The target is a DUF7674 domain-containing protein from Bacillota.

Target sequence: MSKKSEEFFRIMLDFLPSAEDEYRESIEYYGEVLETIIIERVFMPKIIKLLSEEKNINLLESIFKYFEEVSTDKDVHLKSIFSTTVLEVLGNDRLILGTAQKYMGTKTIRLQIEADRALGRI

Starting binder sequence: DEDDEDDEDERERFALAVLDLLAKKIDEFEKFIDSKEESGDESEDVEKMIEFFQEEIEEFAELAEELLQ

In silico complex, binder last:
């Protein structure tokens, strides 16, 4: 796992402390970090819940401010993980995507549009 | 300020990174499904998870091909 990926997971766990038990159990079982599985099956359900409820606005703003930092990173490896996991999941539901776009910065919106066009969604 | 060639190089690097990531997604998903089968976790969603994953992989493979054209 790269240094950028390690930082991404540390920051996401700080935002989503309820995910820590699932994260630790996954590593204990597999002996490694299954990065795409953790993002799509542990982190994203919690982010989608935050978006659907919009009760914790400050947390959503903080998360998407960090997503903008990821979207502007020149390291394409982290951006490709982010685009093919986080943004792919957000694009699966028009209502969730519409809500998420209220918090997205300009670079994140651009990456989302590129992913959605390639997937035939727009 | 860099010119348009830097943008084209970045798109190619991104496309190649997406291809590497697809291989990673396949490997990780296989491990995940194997663990569900080994534990005897018979949640009825395993077949649906496989179907959604296959669609996702096909769509991102098409993306990588378009970016590399």
């Amino acid at each position: 796992m790269s240094k950028k990926s390690e930082e991404f997971f540390r920051i996401m766990l700080d935002f989503l402390p309820s995910a820590e038990d699932e994260y630790r159990e996954s590593i204990e079982y597999y002996g490694e970090v299954l990065e795409t599985i953790i993002i799509e099956r542990v982190f994203m359900p919690k982010i989608i819940k935050l978006l659907s409820e919009e009760k914790n606005i400050n947390l959503l703003e903080s998360i998407f401010k960090y997503f903008e930092e990821v979207s502007t990173d020149k390291d394409v490896h982290l951006k490709s993980i982010f685009s093919t996991t986080v943004l792919e999941v957000l694009g699966n539901d028009r209502l969730i995507l519409g809500t998420a776009q209220k918090y997205m910065g300009t670079k994140t919106i651009r990456l989302q549009i590129e992913a959605d066009r390639a997937l035939g969604r727009i | 300020d860099e010119d348009d060639e830097d943008d084209e190089d970045e798109r190619e690097r991104f496309a190649l990174a997406v291809l590497d990531l697809l291989a990673k997604k396949i490997d990780e998903f296989e491990k995940f499904i194997d663990s569900k089968e080994e534990s005897g976790d018979e949640s009825e969603d395993v077949e649906k998870m496989i179907e959604f994953f296959q669609e996702e992989i096909e769509e991102f493979a098409e993306l990588a091909e378009e970016l590399l054209q």

Every structure and binding outcome here is computed, and nothing has been measured.

Trial 1 makes the edit F60L in the starting binder, and computed binding drops sharply. Phe60, on the binder's second helix, rests against the target's Thr84, Glu88 and Leu119. With leucine there, the model cannot place the binder reliably. Leucine is still hydrophobic, so the ring's size and flat face probably matter.

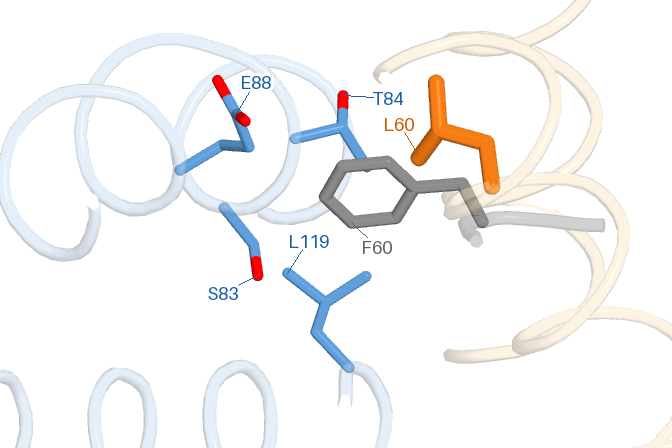
F60L in superimposed designs near the target's Ser83, Thr84, Glu88 and Leu119, with the old side chain gray, the new one orange and target residues blue. Here and below, any dashes link polar atoms that lie close in one sampled model; only those that persist from model to model count as bonds in the text.

Trial 2 combines V18N, S35M and F60T, and the variant is expected to be a much weaker binder. Position 18 trades packing against the target's Thr84 for a hydrogen bond to its Ser80. Met35 stays against the target's Tyr29 and Tyr30 but lacks serine's hydrogen bond to Tyr30, and Thr60 only grazes the target's Thr84. The binder shifts, and its Lys25 loses a salt bridge to the target's Glu40. Given trial 1, removing Phe60 is a plausible cause, though the edits cannot be separated.

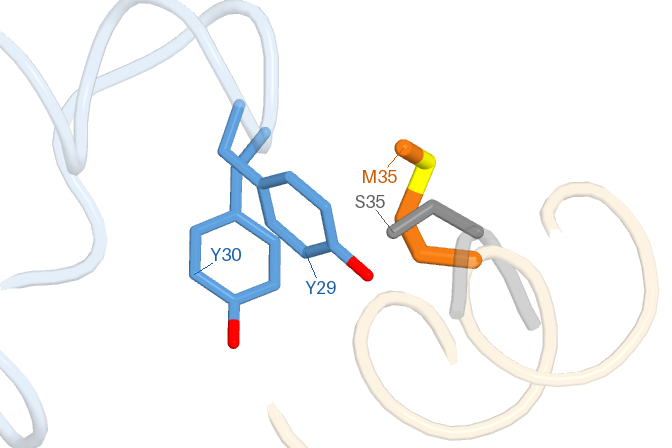
S35M beside the target's Tyr29 and Tyr30, with the designs superimposed.

Trial 3, F29N, leaves the binder far less likely to bind, by the model. Phe29, on the binder's first helix, only brushes the target's Ile37, yet the variant has no dependable placement. So light a contact does not explain the loss. The ring may support the binder's own fold, which a small polar amide would do poorly.

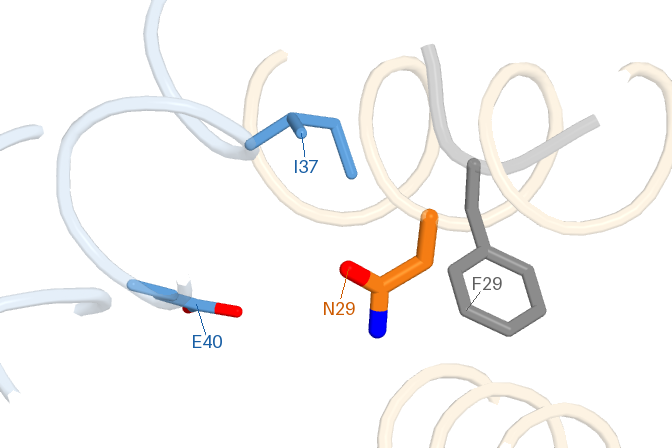
F29N near the target's Ile37 and Glu40, with the designs superimposed.

Trial 4 tries F14I, and computed binding falls steeply. Phe14, early in the binder's first helix, lies on the target's Ser80 and Ser83, and no convincing complex emerges with isoleucine. A shorter, branched side chain presumably cannot cover this stretch of target helix as a ring does.

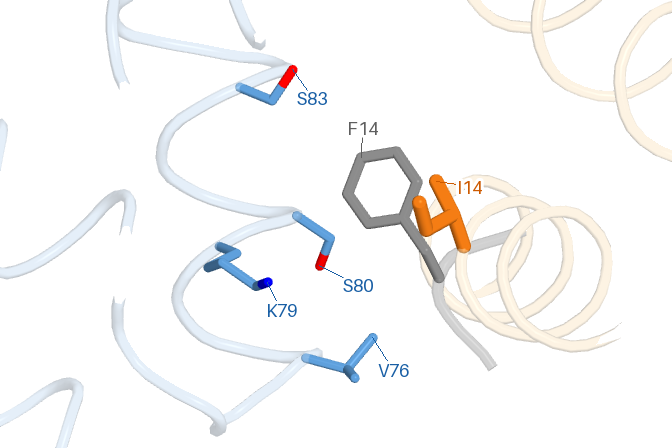
F14I with the target's Val76, Lys79, Ser80 and Ser83.

In trial 5, L21A gives what is expected to be a stronger binder, and it becomes the incumbent. Leu21 touches the target's Ile81 and Thr84, whereas Ala21 sits against its Ser80 and Ile81. The binder's Phe14 now reaches the target's Val76 and Lys79, and the backbone of binder Ala17 hydrogen-bonds to target Ser80. The smaller side chain seems to let the first helix settle closer, outweighing a lost hydrogen bond from binder Glu38 to target Tyr29.

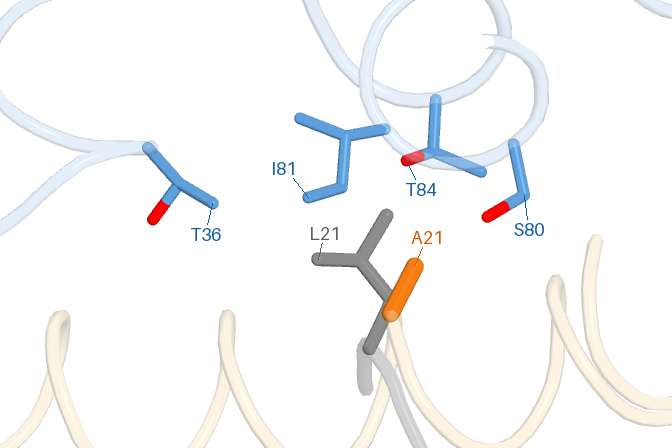
L21A among the target's Thr36, Ser80, Ile81 and Thr84.

With F14W in trial 6, computed binding goes up, and the edit joins L21A in the incumbent. Trp14 keeps phenylalanine's contacts with the target's Val76, Lys79 and Ser80, extends to its Ser83, Leu111 and Glu114, and hydrogen-bonds to Glu114. The indole offers a broader face and an NH donor, which probably more than repay the lost salt bridge between binder Glu10 and target Lys79.

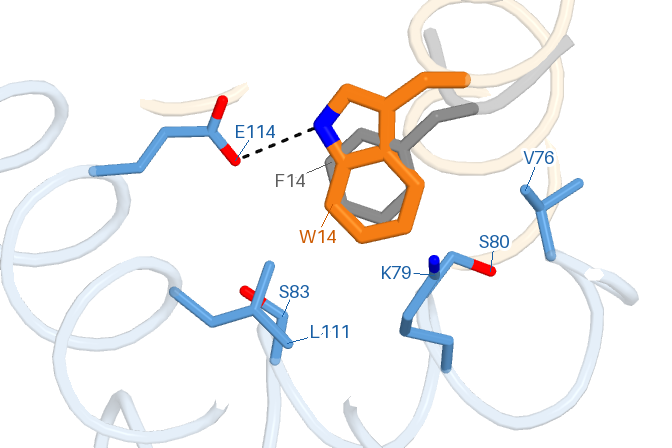
F14W with the target's Val76, Lys79, Ser80, Ser83, Leu111 and Glu114.

Trial 7 introduces M49E, which is less likely to bind than the incumbent, by the model. Met49, on the binder's second helix, hardly meets the target's Arg41. Glu49 forms a salt bridge with that arginine, but the binder's Glu44 loses its own, and binder Glu56 leaves target Leu119. The new charge pair appears merely to replace an existing one.

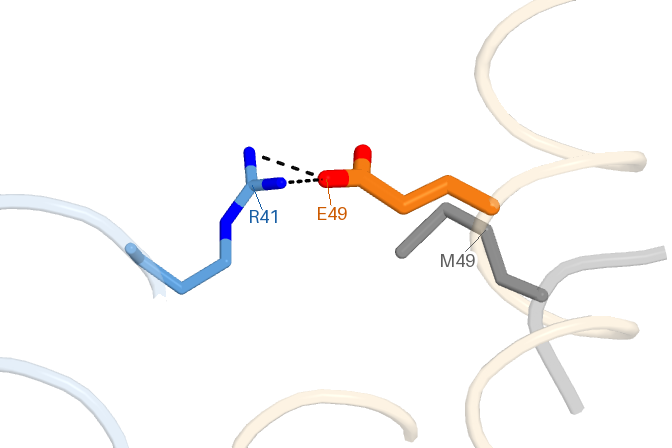
M49E beside the target's Arg41, with the designs superimposed.

Trial 8 is F53A, and it brings a large fall in computed binding. Neither side chain at this second-helix position touches the target consistently. However, the binder's Phe60 comes away from the target's Thr84 and Glu88, and binder Glu44 loses its bridge to target Arg41. Phe53 probably acts indirectly, bracing the helices so that other residues are presented to the target.

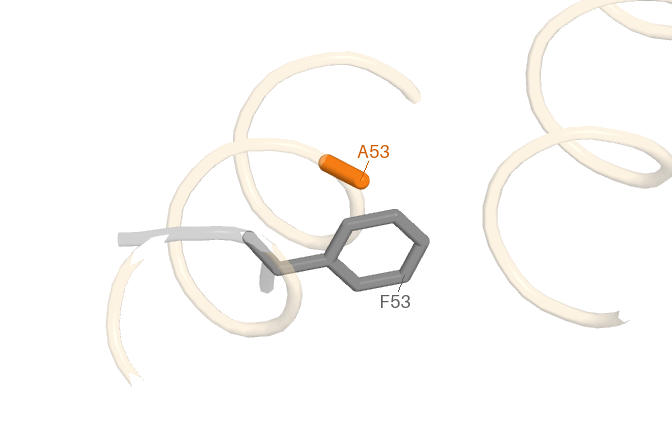
F53A, with no target residue close enough to be drawn.

Trial 9 brings together E28D, F29N and S35A, and a far weaker binder is expected. Asp28 retains glutamate's hydrogen bonds to the backbone of the target's Glu35 and Thr36. Asn29 still skims the target's Ile37, and Ala35 stays on its Tyr29 and Tyr30. These local changes explain little, although binder Glu56 also leaves target Glu88 and Leu119. F29N is the leading suspect, since it is damaging alone in trial 3.

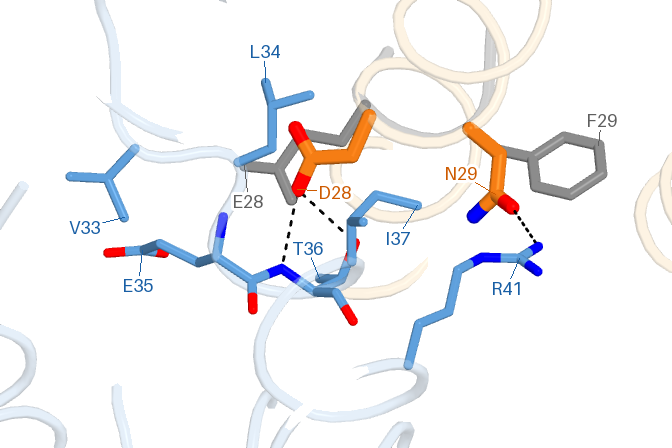
E28D and F29N near the target's Val33 through Ile37 and Arg41.

Trial 10 applies R13E, V18L and F32L, all in the first helix. The variant is more likely to bind, by the model, and all three edits enter the incumbent. Each keeps its target neighbors: Val76 for position 13, a light touch on Ser80 and Thr84 for 18, and Ile37 and Arg41 for 32. Binder Glu28 gains contact with target Ile37, while binder Phe60 loses target Ala118. The contacts give no clear reason for the gain, though leucine generally suits a helix better than valine.

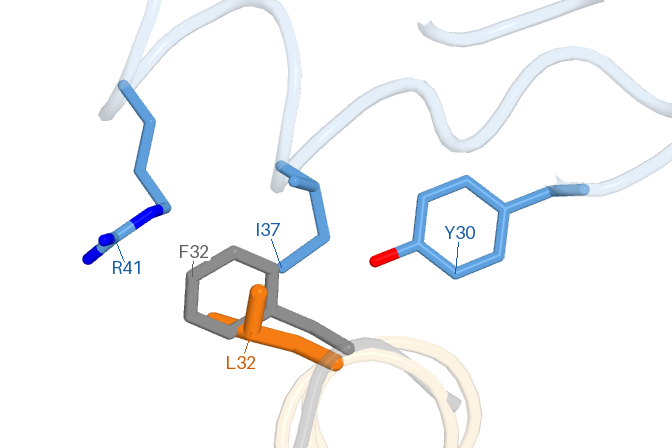
F32L with the target's Tyr30, Ile37 and Arg41.

Under F29W, L32A and E59R in trial 11, computed binding goes down a long way. The binder is repositioned, with Trp29 lying on the target's Thr36 and Thr84 and hydrogen-bonding to the latter. Ala32 gives up the target's Ile37 and Arg41. Position 59 leaves the target's Leu119 and ends up faintly touching its Glu32 and Leu34. Added bulk at 29 and lost bulk at 32 may unsettle the original fit, but no single edit can be blamed.

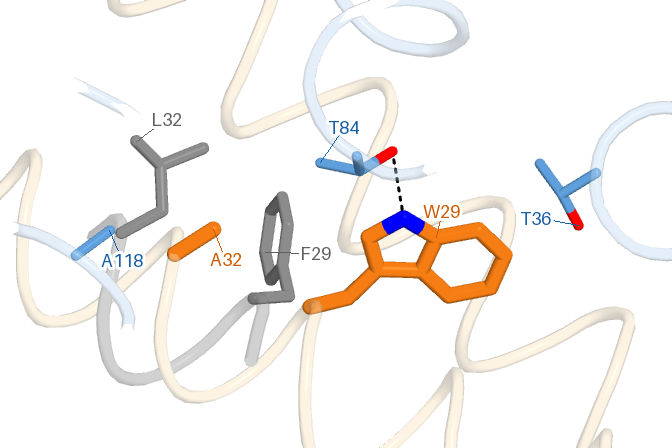
F29W and L32A with the target's Thr36, Thr84 and Ala118, with the designs superimposed.

Trial 12 tests A21F, E28L and K31E, a set that is much less likely to bind, by the model. No reliable complex is found. Phenylalanine may crowd the target's Ser80 and Ile81, where alanine fits. Leu28 cannot make glutamate's side-chain hydrogen bonds, and Glu31 puts a negative charge where lysine pairs with the target's Glu32. Any of these could contribute.

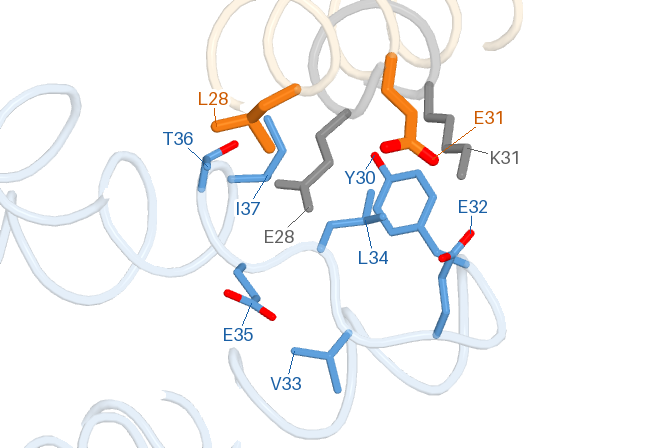
E28L and K31E near the target's Tyr30 and Glu32 through Ile37, with the designs superimposed.

The edits in trial 13 are L22H, E28I and F60R, and the result is expected to bind much more weakly. His22 only brushes the target's Thr84 and Glu88. Ile28 keeps the packing against the target's Leu34, Thr36 and Ile37 but loses the hydrogen bonds. Arg60 forms a salt bridge with the target's Glu88, in place of a ring spanning its Thr84, Glu88, Ala115 and Leu119. The new charge pair seems a poor exchange for these combined losses.

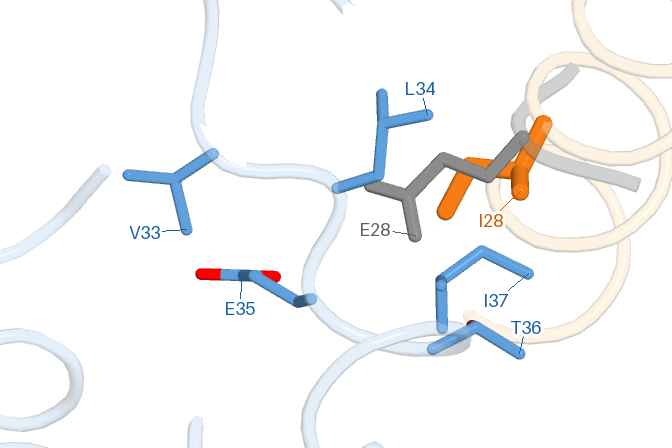
E28I against the target's Val33, Leu34, Glu35, Thr36 and Ile37.

Trial 14 makes L18T, E28I and E56V, and computed binding plunges. The model finds no settled position for the binder. Leu18 has only light contact with the target to lose, but Ile28 again lacks hydrogen-bonding atoms in its side chain. Val56 removes a negative charge close to the target's Glu40 and Glu88, and any relief this brings is not enough. All three new residues are beta-branched, which may also weaken the helices.

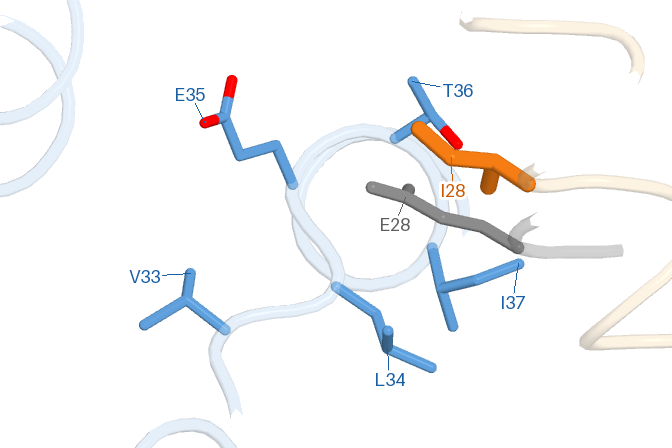
E28I near the target's Val33 through Ile37, with the designs superimposed.

In trial 15, L22Y makes for a far weaker binder, as predicted by the model. Leu22 scarcely reaches the target's Thr84, while Tyr22 presses against it and hydrogen-bonds to the target's Glu88. Binder Lys25 also gains a salt bridge to that glutamate, though binder Lys31 leaves target Tyr30. These mostly favorable changes do not account for the outcome. The bulkier ring may disturb the binder's own packing.

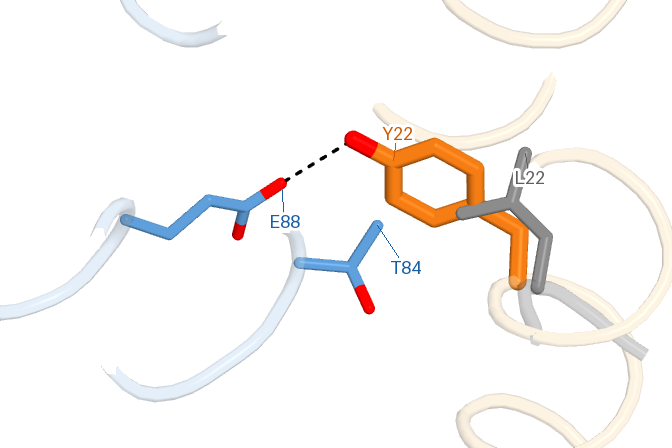
L22Y with the target's Thr84 and Glu88.

Trial 16, L32F, leaves computed binding about level, and the incumbent keeps leucine. Both side chains lie against the target's Ile37 and Arg41, so either hydrophobic shape seems adequate. Because this edit reverses F32L, the gain in trial 10 more probably comes from R13E, V18L or both.

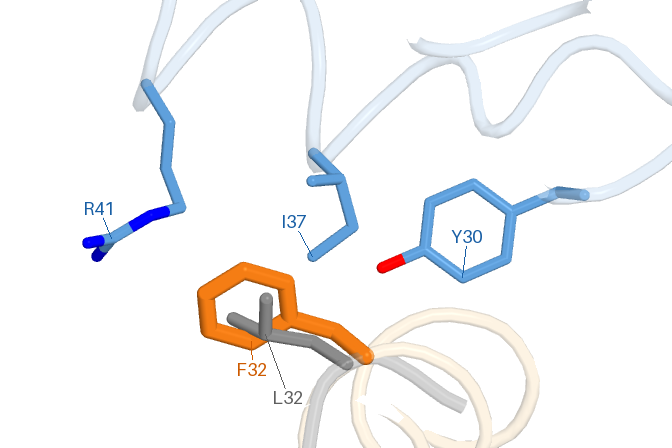
L32F with the target's Tyr30, Ile37 and Arg41.

With K25E, E28Q and E38R, the binder in trial 17 is far less likely to bind, by the model. It has no trustworthy docked position. Lys25 pairs with the target's Glu40 and hydrogen-bonds to the backbone of its Thr84, so glutamate there would remove a donor and bring like charges together. Gln28 drops the charge beside the target's Glu35 and Thr36, while Glu38 only grazes the target's Tyr29 to begin with. The reversal at 25 is a plausible cause, but it is not tested alone.

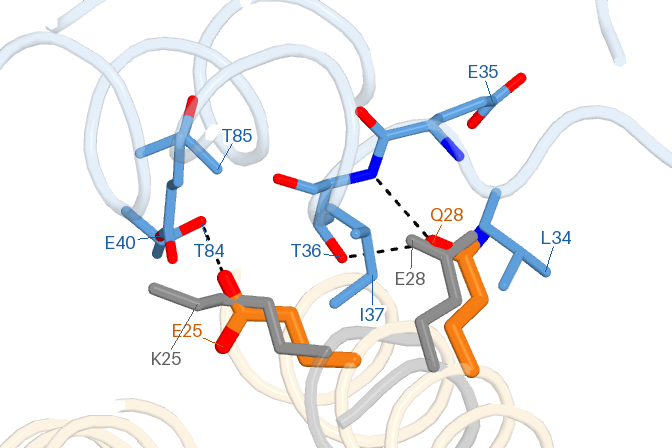
E28Q and K25E with the target's Leu34 through Ile37, Glu40, Thr84 and Thr85.

Trial 18 makes A17K, and computed binding goes down heavily. Lys17 still touches the target's Val76, but the backbone hydrogen bond from position 17 to target Ser80 disappears. The binder's Trp14 also loses target Leu111, and binder Leu63 loses target Glu114. A long side chain probably prevents the close approach that alanine allows.

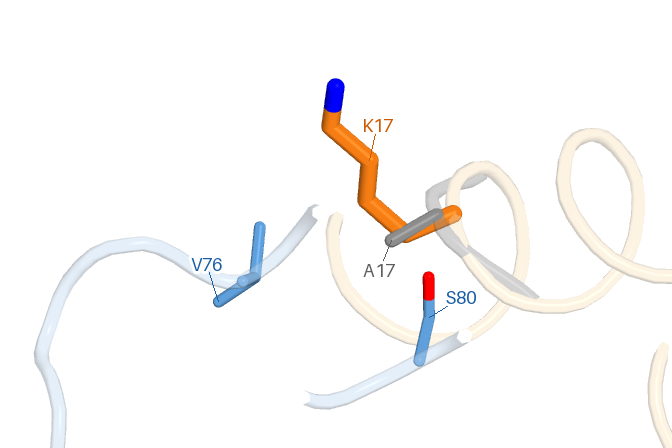
A17K beside the target's Val76 and Ser80.

The best design is the incumbent from trial 10, carrying R13E, F14W, V18L, L21A and F32L. It is expected to be a much stronger binder than the starting design, and its interface is predicted with confidence.

Final binder sequence: DEDDEDDEDEREEWALALLDALAKKIDEFEKLIDSKEESGDESEDVEKMIEFFQEEIEEFAELAEELLQ

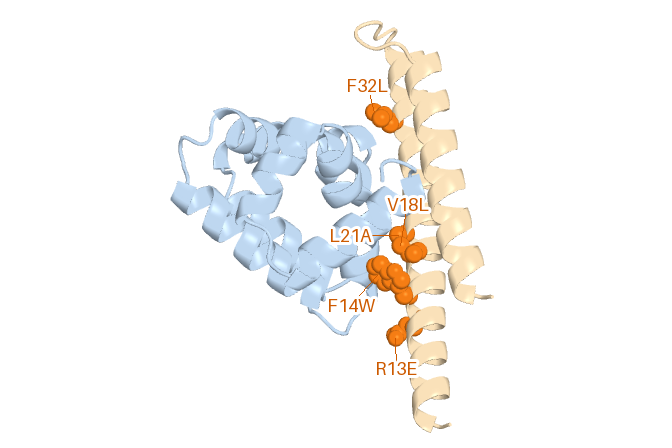
The whole final complex, with the target pale blue, the binder pale orange and side chains that differ from the start as orange spheres.

For this target, the predictions favor two aromatic anchors with room for a close fit. Tryptophan at binder position 14 spans the target's surface from Val76 and Ser80 to Leu111 and Glu114, and phenylalanine at 60 covers its Thr84, Glu88, Ala115 and Leu119. Alanine at binder positions 17 and 21 suits the tight approach to the target's Val76, Ser80 and Ile81. At 32, either leucine or phenylalanine serves against the target's Ile37 and Arg41.

The favored polar pattern pairs binder Lys24, Lys25 and Lys31 with target Glu35, Glu40 and Glu32, respectively, and binder Glu44 with target Arg41. Binder Glu28 hydrogen-bonds to the backbone of the target's Glu35 and Thr36. Support for this pattern is less direct, since positions 25, 28 and 31 change only alongside other edits, and 24 and 44 never change.

The predictions disfavor swapping either anchor for a smaller aliphatic residue, or placing lysine at 17 or tyrosine at 22. They also favor keeping the binder's Phe29 and Phe53, which probably support its fold despite making little or no target contact. An added salt bridge or hydrogen bond, as with Glu49 or Tyr22 on the binder, is not by itself a sign of better predicted binding.